Researcher: The target is a TetR-type helix-turn-helix protein from Dubosiella newyorkensis, possibly just one domain of it.

Target sequence: MTTQSELSREWITQALYELLKTKPFASITNKEITDKAGLSHITIYRLFDSKEEIILKDLKTRIRKSFLKEYHIADLFDFYQSNQELIDCLYQNHLSI

Starting antibody Fv: VH: EVQLVESGGGLVQPGRSLKLSCLASGSISSINVMKWIRQAPGKGLEWVASISRSGKYIYYADTVKGRFTISRDNARNTLYLQMTSLRSEDTALYYCAALREDDDGRFSDFWGPGTVVTVSS VL: EIVLTQSPTTMAASPGEKVTLNCLASSSVSYITWYQQKSGASPKLWIYGTSNLASGVPNRFSGSGSGTSYSLAISSMEAEDVATYYCLHFNPASPSTFGAGTKLELK

Co-folded model of the target and the binder:
């Protein structure tokens, strides 16, 4: 979509992942995410329907990037290994695609 | 439009302390990120520190970590940099800078004219 | 830590020439920001998110790149473009890093 939205989406996503290193997903507020991301508090509502969507959209993007090349079984294995922290975070926080 | 004016620079001996201030012409409570950036004479820009709107999230360059403290007072529209254990390599023009994202997602960037810090024995 | 290497260190261009300034990151980054600094002045945000021109930036400027390789281009050099240009990897949730700058001069 727009380059501005992609930039803000990335900053929000990184802020959320950094917060997850120190506290559980349920305790993280949208205000905290935008404060850490250096964005207006309205921006998170403009770009995402929920906190969960931040993770799910990032996972979708990672999946799409992994399969832009020709499909090989080794690519599925590499995707899983390269994203194991995200996948573990989804299970630990009871999030599903 | 936000105007930023730094103050507190001066000539100091190594090992001493200085506190820089940056006064804004308007409310900084809507300014998402405030920063200190320095430029040694004839050299490039070096990021020093950043602070989030609430003051909760703070980052430092490795070269100043443990010696400098950034803070902001939104009620007084002022950003601070407390510098301790100053070294000759801290000699620079220190800029106060602000980044604001409006509700439409547009970024605005504001810089002061800088305040000179000279650390010399 | 991301290290940004700008090249060339200095460049001269005649009015009307195309100019390209390069920024190489030590590891992959998602976006690069560019600042312009004229002699004796404070820096100004010039390009953010790799390719978005800041307010007031002439359309002759463009930004591009991905991964580790990014560039700022001027389609037709003008005298007012004389400045030092810095690339920056900026994410408010992490430390920032400036490149050393490219000084653009009028030939």
């Amino acid at each position: 979509m727009t380059t501005q939205s992609e930039l803000s989406r990335e900053w929000i996503t990184q802020a959320l992942y950094e917060l997850l290193k120190t506290k559980p997903f349920a305790s993280i507020t949208n205000k905290e995410i935008t404060d850490k991301a250096g964005l207006s508090h309205i921006t998170i509502y403009r770009l995402f329907d929920s906190k969960e969507e931040i993770i799910l959209k990032d996972l979708k993007t990672r999946i799409r990037k992994s399969f832009l090349k020709e499909y090989h079984i080794a690519d599925l294995f590499d995707f899983y290994q390269s994203n194991q922290e995200l996948i573990d975070c989804l299970y630990q926080n009871h999030l599903s695609i | 439009e936000v105007q930023l004016v730094e103050s507190g620079g001066g000539l100091v001996q190594p090992g001493r302390s200085l506190k820089l201030s940056c006064l804004a012409s308007g409310s900084i409570s809507s300014i998402n990120v405030m920063k200190w950036i320095r430029q040694a004479p004839g050299k490039g820009l070096e990021w020093v520190a950043s602070i989030s709107r609430s003051g909760k999230y703070i980052y430092y360059a490795d070269t100043v970590k443990g010696r400098f403290t950034i803070s902001r007072d939104n009620a007084r529209n002022t950003l601070y940099l407390q510098m301790t254990s100053l070294r000759s390599e801290d000699t620079a023009l220190y800029y106060c800078a602000a980044l604001r994202e409006d509700d439409d997602g547009r970024f605005s960037d504001f810089w002061g004219p800088g305040t000179v810090v000279t650390v010399s024995s | 830590e991301i290290v940004l290497t700008q090249s060339p260190t200095t460049m001269a261009a005649s009015p009307g020439e195309k100019v390209t300034l390069n920024c190489l990151a030590s590891s992959s980054v998602s976006y690069i920001t560019w600042y312009q600094q004229k002699s004796g002045a404070s820096p100004k945000l010039w390009i953010y998110g790799t390719s978005n021109l800041a307010s007031g930036v002439p359309n002759r400027f463009s930004g591009s790149g991905s991964g580790t390789s990014y560039s700022l281009a001027i389609s037709s050099m003008e005298a007012e473009d004389v400045a030092t240009y810095y690339c920056l990897h900026f994410n408010p949730a992490s430390p920032s890093t400036f490149g050393a700058g490219t000084k653009l001069e009028l030939k």

Where does the antibody sit?

Modeller: On a largely helical surface of the target, covering Trp11 and its neighbours and the stretch from Glu32 to Thr43, including a loop at Gly38 to Ser40. I call the antibody's heavy and light chains HC and LC, each numbered sequentially. All the structures and binding effects here are computed, not measured.

Researcher: HC Phe107, in CDR-H3, lies against target Trp11 and Leu39. What does F107I do?

Modeller: The modelled interaction gets much weaker, and no reliable binding pose emerges. Isoleucine is hydrophobic too, but probably cannot replace a broad, flat ring beside the tryptophan.

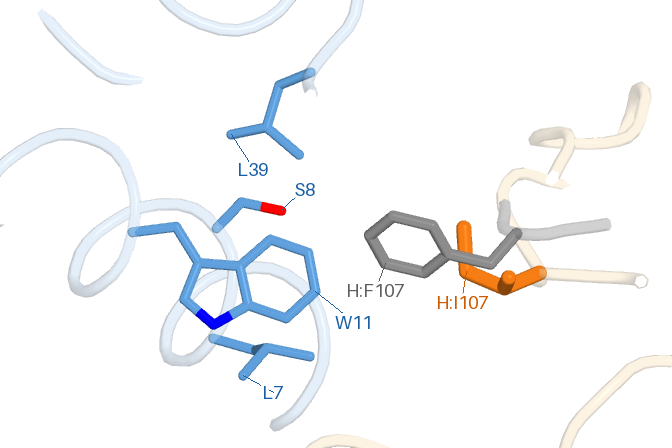
HC F107I is shown near target Leu7, Ser8, Trp11 and Leu39, with the old side chain gray, the new one orange and target residues blue. These views use one predicted model apiece and draw its polar contacts as dashes; the discussion ignores those that don't recur across predictions.

Researcher: LC Ser30, in CDR-L1, hydrogen-bonds to target Glu10. How does S30A fare?

Modeller: Predicted binding is greatly reduced, and the antibody's placement becomes uncertain. Alanine lacks the hydroxyl, so the glutamate presumably loses a useful partner.

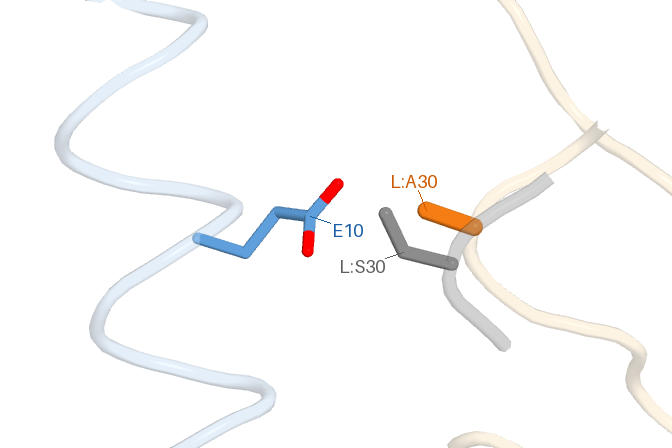
LC S30A is shown beside target Glu10.

Researcher: HC Lys56, in CDR-H2, forms a salt bridge with target Glu32 and sits near the like-charged Lys23. What about K56R?

Modeller: It is predicted to be strongly deleterious, leaving no trustworthy pose. The charge is retained, so the bulkier end of arginine may be at fault, but the contacts don't settle that.

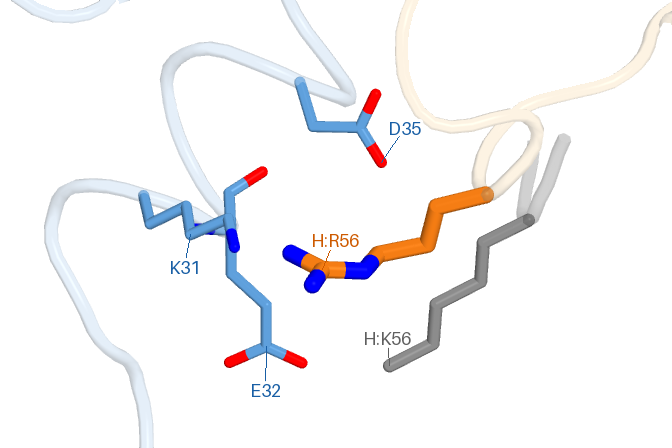
HC K56R is shown with target Lys31, Glu32 and Asp35.

Researcher: HC Glu101, in CDR-H3, hydrogen-bonds to target Ser8, Thr43 and the Ser40 backbone, and rests on Leu39 and Thr43. And E101L?

Modeller: That swap is predicted to weaken binding greatly, with no dependable pose. Leucine can pack but its side chain cannot hydrogen-bond, which likely leaves these polar groups unsatisfied.

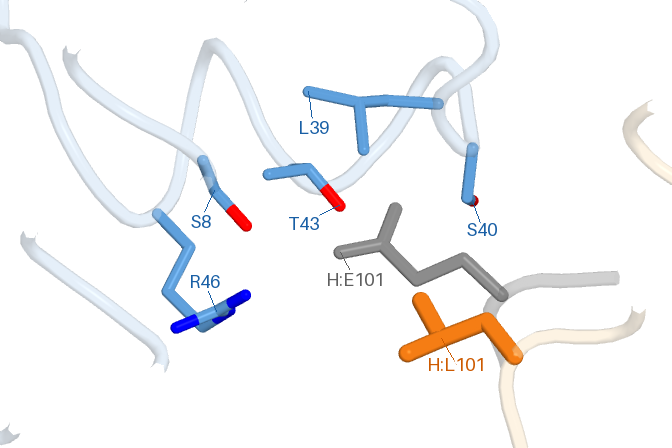
HC E101L is shown among target Ser8, Leu39, Ser40, Thr43 and Arg46.

Researcher: HC Ser52, in CDR-H2, sits against target Asp35 and hydrogen-bonds to it. What happens with S52D?

Modeller: Predicted binding is essentially unchanged, and the parent, meaning the best design so far, stays. HC Asp52 still touches Asp35, now pairing like charges, while HC Arg53 and Ser54 lose their hydrogen bonds to it. LC Ser30 gains packing against target Glu10. These contacts don't explain why the swap is tolerated.

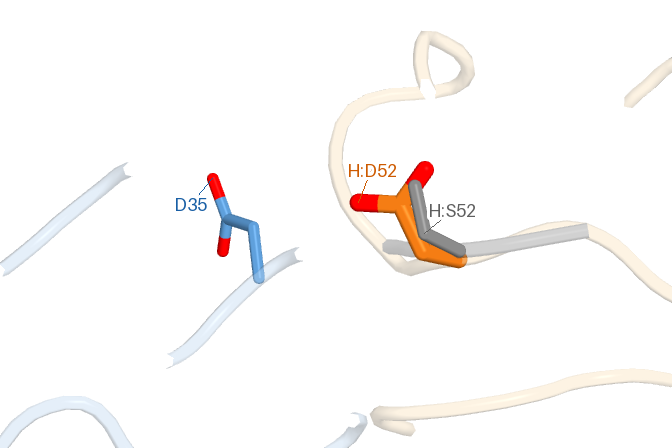
HC S52D is shown beside target Asp35.

Researcher: HC Val33, in CDR-H1, rests on target Gly38. What is the effect of V33G?

Modeller: The modelled interaction gets far weaker, and the complex has no well-defined arrangement. Removing the side chain may leave a gap against the target's loop and make CDR-H1 more flexible.

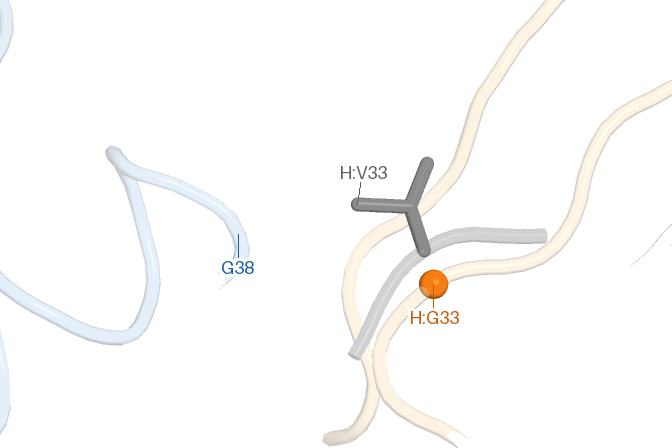
HC V33G is shown next to target Gly38.

Researcher: Consider HC R53E/S54N with LC F90N/P92L. In CDR-H2, Arg53 and Ser54 hydrogen-bond to target Asp35. In CDR-L3, Phe90 and Pro92 contact target Trp11, with Pro92 also reaching Ala37 and Gly38.

Modeller: Together they are predicted to be highly deleterious, and no pose is credible. The variant removes rings around Trp11 and brings negative charge near Asp35. Either could matter, but no single swap can be blamed.

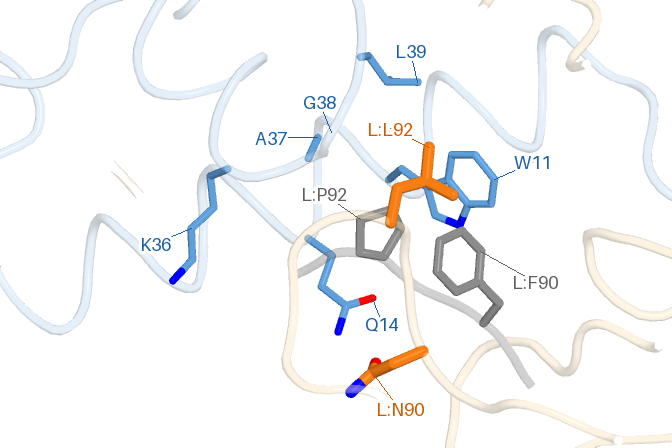
LC F90N/P92L is shown with target Trp11, Gln14, Lys36, Ala37, Gly38 and Leu39.

Researcher: How about HC Y57S with LC Y31I/A93R/S94K? HC Tyr57, in CDR-H2, covers target Leu19, Asp35 and Lys36. LC Tyr31 lies on target Leu7 and Glu10, LC Ala93 meets Ala15 and Lys36, and LC Ser94 only grazes Gln14.

Modeller: Predicted binding is sharply reduced, without a reliable pose. Losing aromatic surface and adding positive charge near Lys36 are both plausible causes that this variant cannot separate.

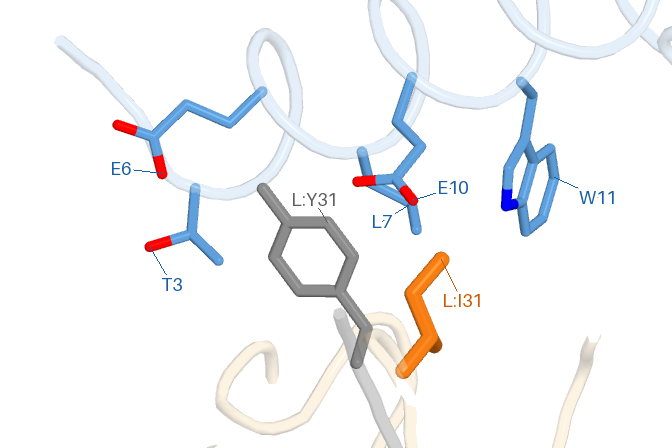
LC Y31I is shown near target Thr3, Glu6, Leu7, Glu10 and Trp11.

Researcher: LC Gly49, in CDR-L2, just brushes target Leu7. What does G49D bring?

Modeller: It is predicted to weaken binding substantially, and the pose becomes unclear. There may be little room for a side chain here, especially a charged one beside leucine.

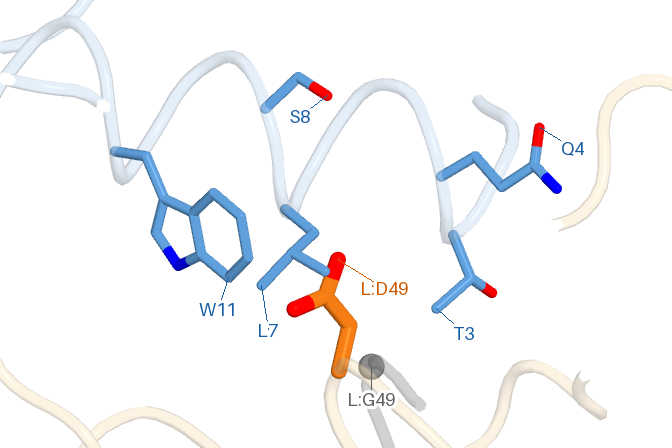
LC G49D is shown with target Thr3, Gln4, Leu7, Ser8 and Trp11.

Researcher: Take LC P92A alone, changing the proline that contacts target Trp11, Ala37 and Gly38.

Modeller: The modelled interaction gets much weaker, with no convincing placement. Proline probably both fits this surface and holds CDR-L3 in shape, and alanine would do less of each.

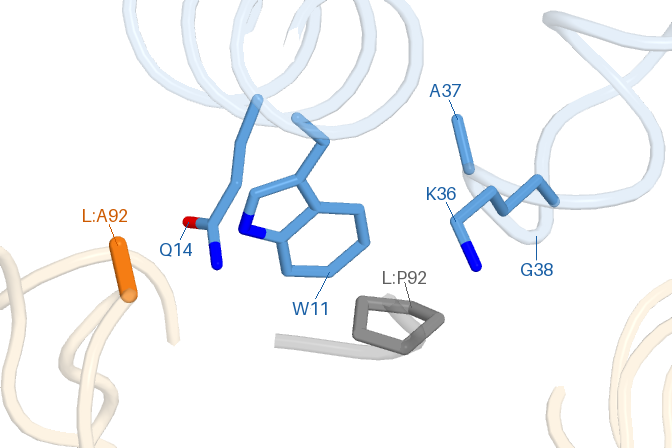
LC P92A is shown near target Trp11, Gln14, Lys36, Ala37 and Gly38.

Researcher: HC Leu99, in CDR-H3, also touches target Trp11. What comes of L99F?

Modeller: Predicted binding is greatly improved. HC Phe99 keeps the Trp11 contact and HC Phe107 gains one with target Leu7, although LC Ala93 loses its packing against Ala15. The larger aromatic side chain likely fills the space beside the tryptophan more completely. This variant becomes the parent.

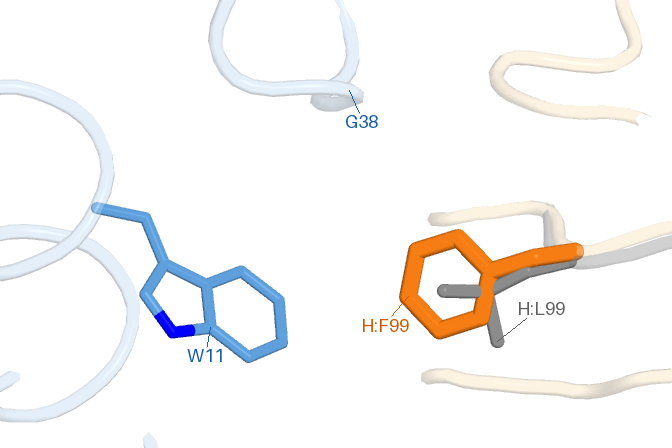
HC L99F is shown with target Trp11 and Gly38.

Researcher: HC Asn32, in CDR-H1, lies against target Gly38 and Leu39 and hydrogen-bonds to the Leu39 backbone. How does N32W compare with that parent?

Modeller: It is predicted to be strongly deleterious, and no pose can be trusted. Tryptophan is probably too bulky to sit so close to the loop and preserve that bond.

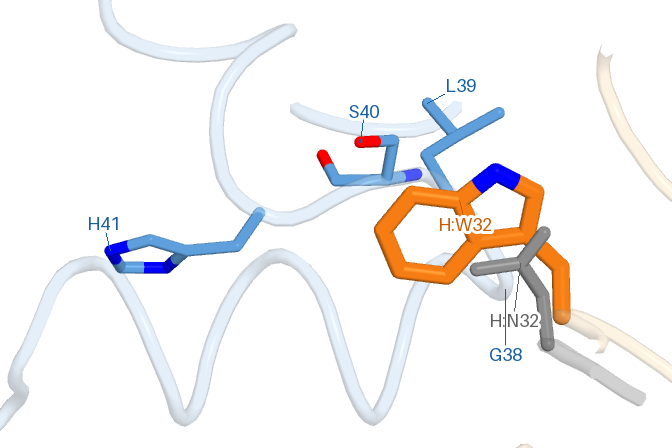
HC N32W is shown along target Gly38, Leu39, Ser40 and His41.

Researcher: What about HC S54N/Y59W/R106T with LC P92R? HC Ser54 hydrogen-bonds to target Asp35 through backbone and side chain, HC Tyr59 bonds to Lys36, and HC Arg106 skims Gln4. In this parent, LC Pro92 contacts target Trp11 and Gly38.

Modeller: The combination is predicted to weaken binding greatly. LC Arg92 hydrogen-bonds to target Gln14 and the backbones of Lys36 and Ala37, but gives up the proline's packing on Trp11 and Gly38. HC Trp59 and Thr106 make only glancing contact. HC Asn54 keeps just its side-chain bond to Asp35, HC Ser52 and Arg53 let go of that residue, and Arg53 meets target His41. The new contacts apparently don't offset the losses, though the swaps can't be judged individually.

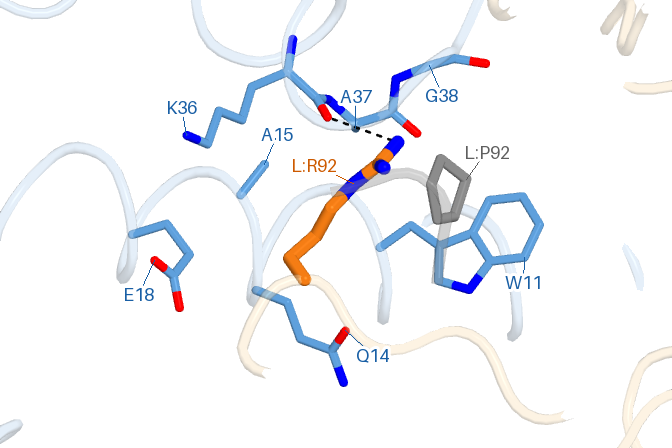
LC P92R is shown with target Trp11, Gln14, Ala15, Glu18, Lys36, Ala37 and Gly38.

Researcher: Another variant combines HC F99T/E101Y with LC Y48D/P92F. HC Phe99 and LC Pro92 contact target Trp11. HC Glu101 currently engages target Leu39, Ser40 and Thr43 and forms a salt bridge with Arg46. LC Tyr48, a framework residue, packs against and hydrogen-bonds to target Gln4.

Modeller: Predicted binding is heavily reduced, with the antibody's position unresolved. Disturbed packing around Trp11 is a reasonable suspect, since position 99 shrinks and the proline is replaced, but the other swaps may contribute.

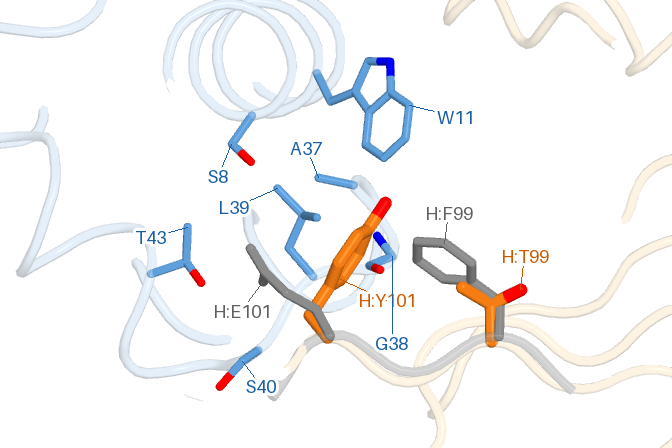
HC F99T/E101Y is shown among target Ser8, Trp11, Ala37, Gly38, Leu39, Ser40 and Thr43.

Researcher: And HC Y57F/E101H with LC I32M/S51G? HC Tyr57 covers target Leu19, Asp35 and Lys36 and hydrogen-bonds to Glu32 in this parent, while HC Glu101 has the contacts just described. LC Ile32 and Ser51 make no consistent target contact.

Modeller: The modelled interaction gets stronger. HC Phe57 keeps the packing and rests on Glu32 instead of bonding to it. HC His101 retains the Leu39 and Thr43 packing and the Ser40 backbone bond, but loses the Thr43 bond and the salt bridge. LC Met32 still has no steady contact, and LC Gly51 grazes target Met1. Nearby, LC Asn52 now lies against Met1, and LC Gly49 forms a backbone-to-backbone hydrogen bond with target Thr2.

A closer approach of CDR-L2 to the target's N-terminal end may help. Histidine, unlike leucine, can also still hydrogen-bond at HC 101. No swap earns the credit alone, and all four pass into the new parent.

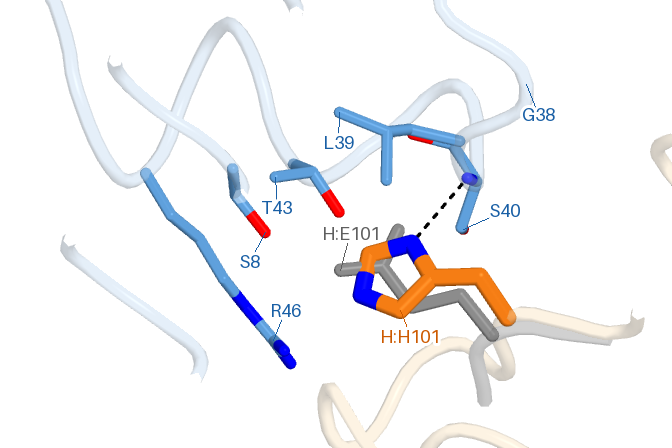
HC E101H is shown with target Ser8, Gly38, Leu39, Ser40, Thr43 and Arg46.

Researcher: What follows from HC D102W/G105T with LC G49N/G51A? HC Asp102 lightly touches target Ser40, and HC Gly105 brushes Gln4 and Arg46. The LC glycines have those contacts with Thr2 and Met1.

Modeller: This variant is predicted to be strongly deleterious, so the parent stays. HC Trp102 bonds through its backbone to target Ser40, and HC Thr105 skims Gln4. LC Asn49 contacts Thr2 and Leu7 and bonds to the Thr2 backbone, while LC Ala51 has no consistent contact. Meanwhile, HC Asp103 loses target Ile42, HC Phe107 loses Leu7, and LC Tyr48 loses its bond to Gln4. The added bulk may displace these neighbours, though which swap does so is unclear.

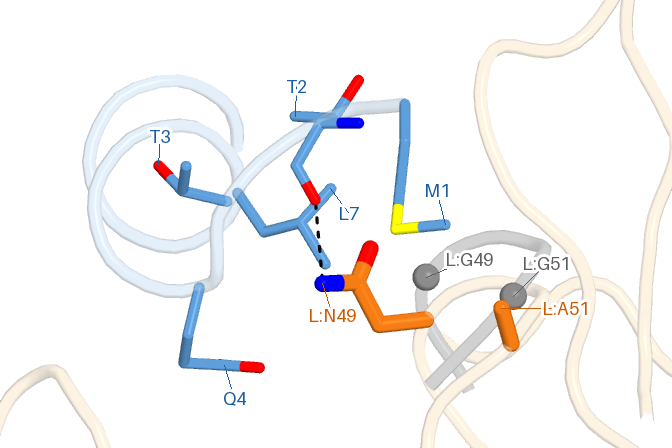
LC G49N/G51A is shown beside target Met1, Thr2, Thr3, Gln4 and Leu7.

Researcher: Which design is best overall?

Modeller: The one carrying HC Y57F/L99F/E101H and LC I32M/S51G. Its predicted binding is greatly improved over the start, and its interface is modelled with confidence.

Final sequence: VH: EVQLVESGGGLVQPGRSLKLSCLASGSISSINVMKWIRQAPGKGLEWVASISRSGKFIYYADTVKGRFTISRDNARNTLYLQMTSLRSEDTALYYCAAFRHDDDGRFSDFWGPGTVVTVSS VL: EIVLTQSPTTMAASPGEKVTLNCLASSSVSYMTWYQQKSGASPKLWIYGTGNLASGVPNRFSGSGSGTSYSLAISSMEAEDVATYYCLHFNPASPSTFGAGTKLELK

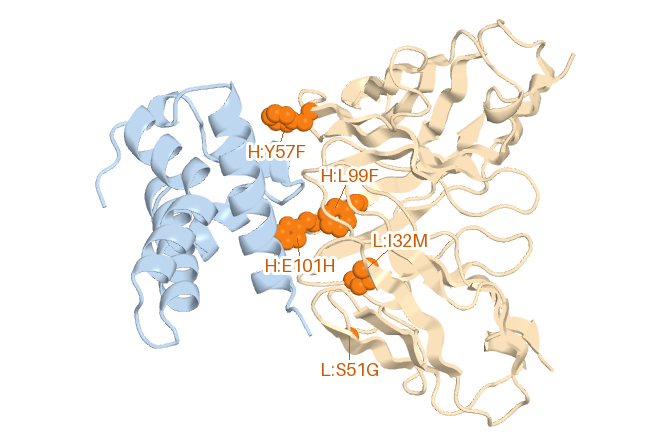
The whole final complex is shown with the target pale blue, the binder pale orange and side chains that differ from the start as orange spheres.

Researcher: So what does this target want from a binder?

Modeller: The predictions favor rings around target Trp11: phenylalanine at HC 99 and 107 and proline at LC 92, alongside LC Tyr31 and Phe90. Against the target's Gly38 to Ser40 loop, they favor compact HC Asn32 and Val33, with a side chain at HC 101 that both packs and hydrogen-bonds, though it need not be charged. They also favor the LC Ser30 hydroxyl for target Glu10 and HC Lys56 for Glu32. An aromatic at HC 57 and glycine at LC 51 suit the modelled site, but that evidence comes only from combined swaps.

The predictions argue against trimming the rings around Trp11, crowding the target's loop at HC 32, or adding a side chain at LC Gly49. Extra hydrogen bonds are not enough to recommend a variant that gives up existing packing.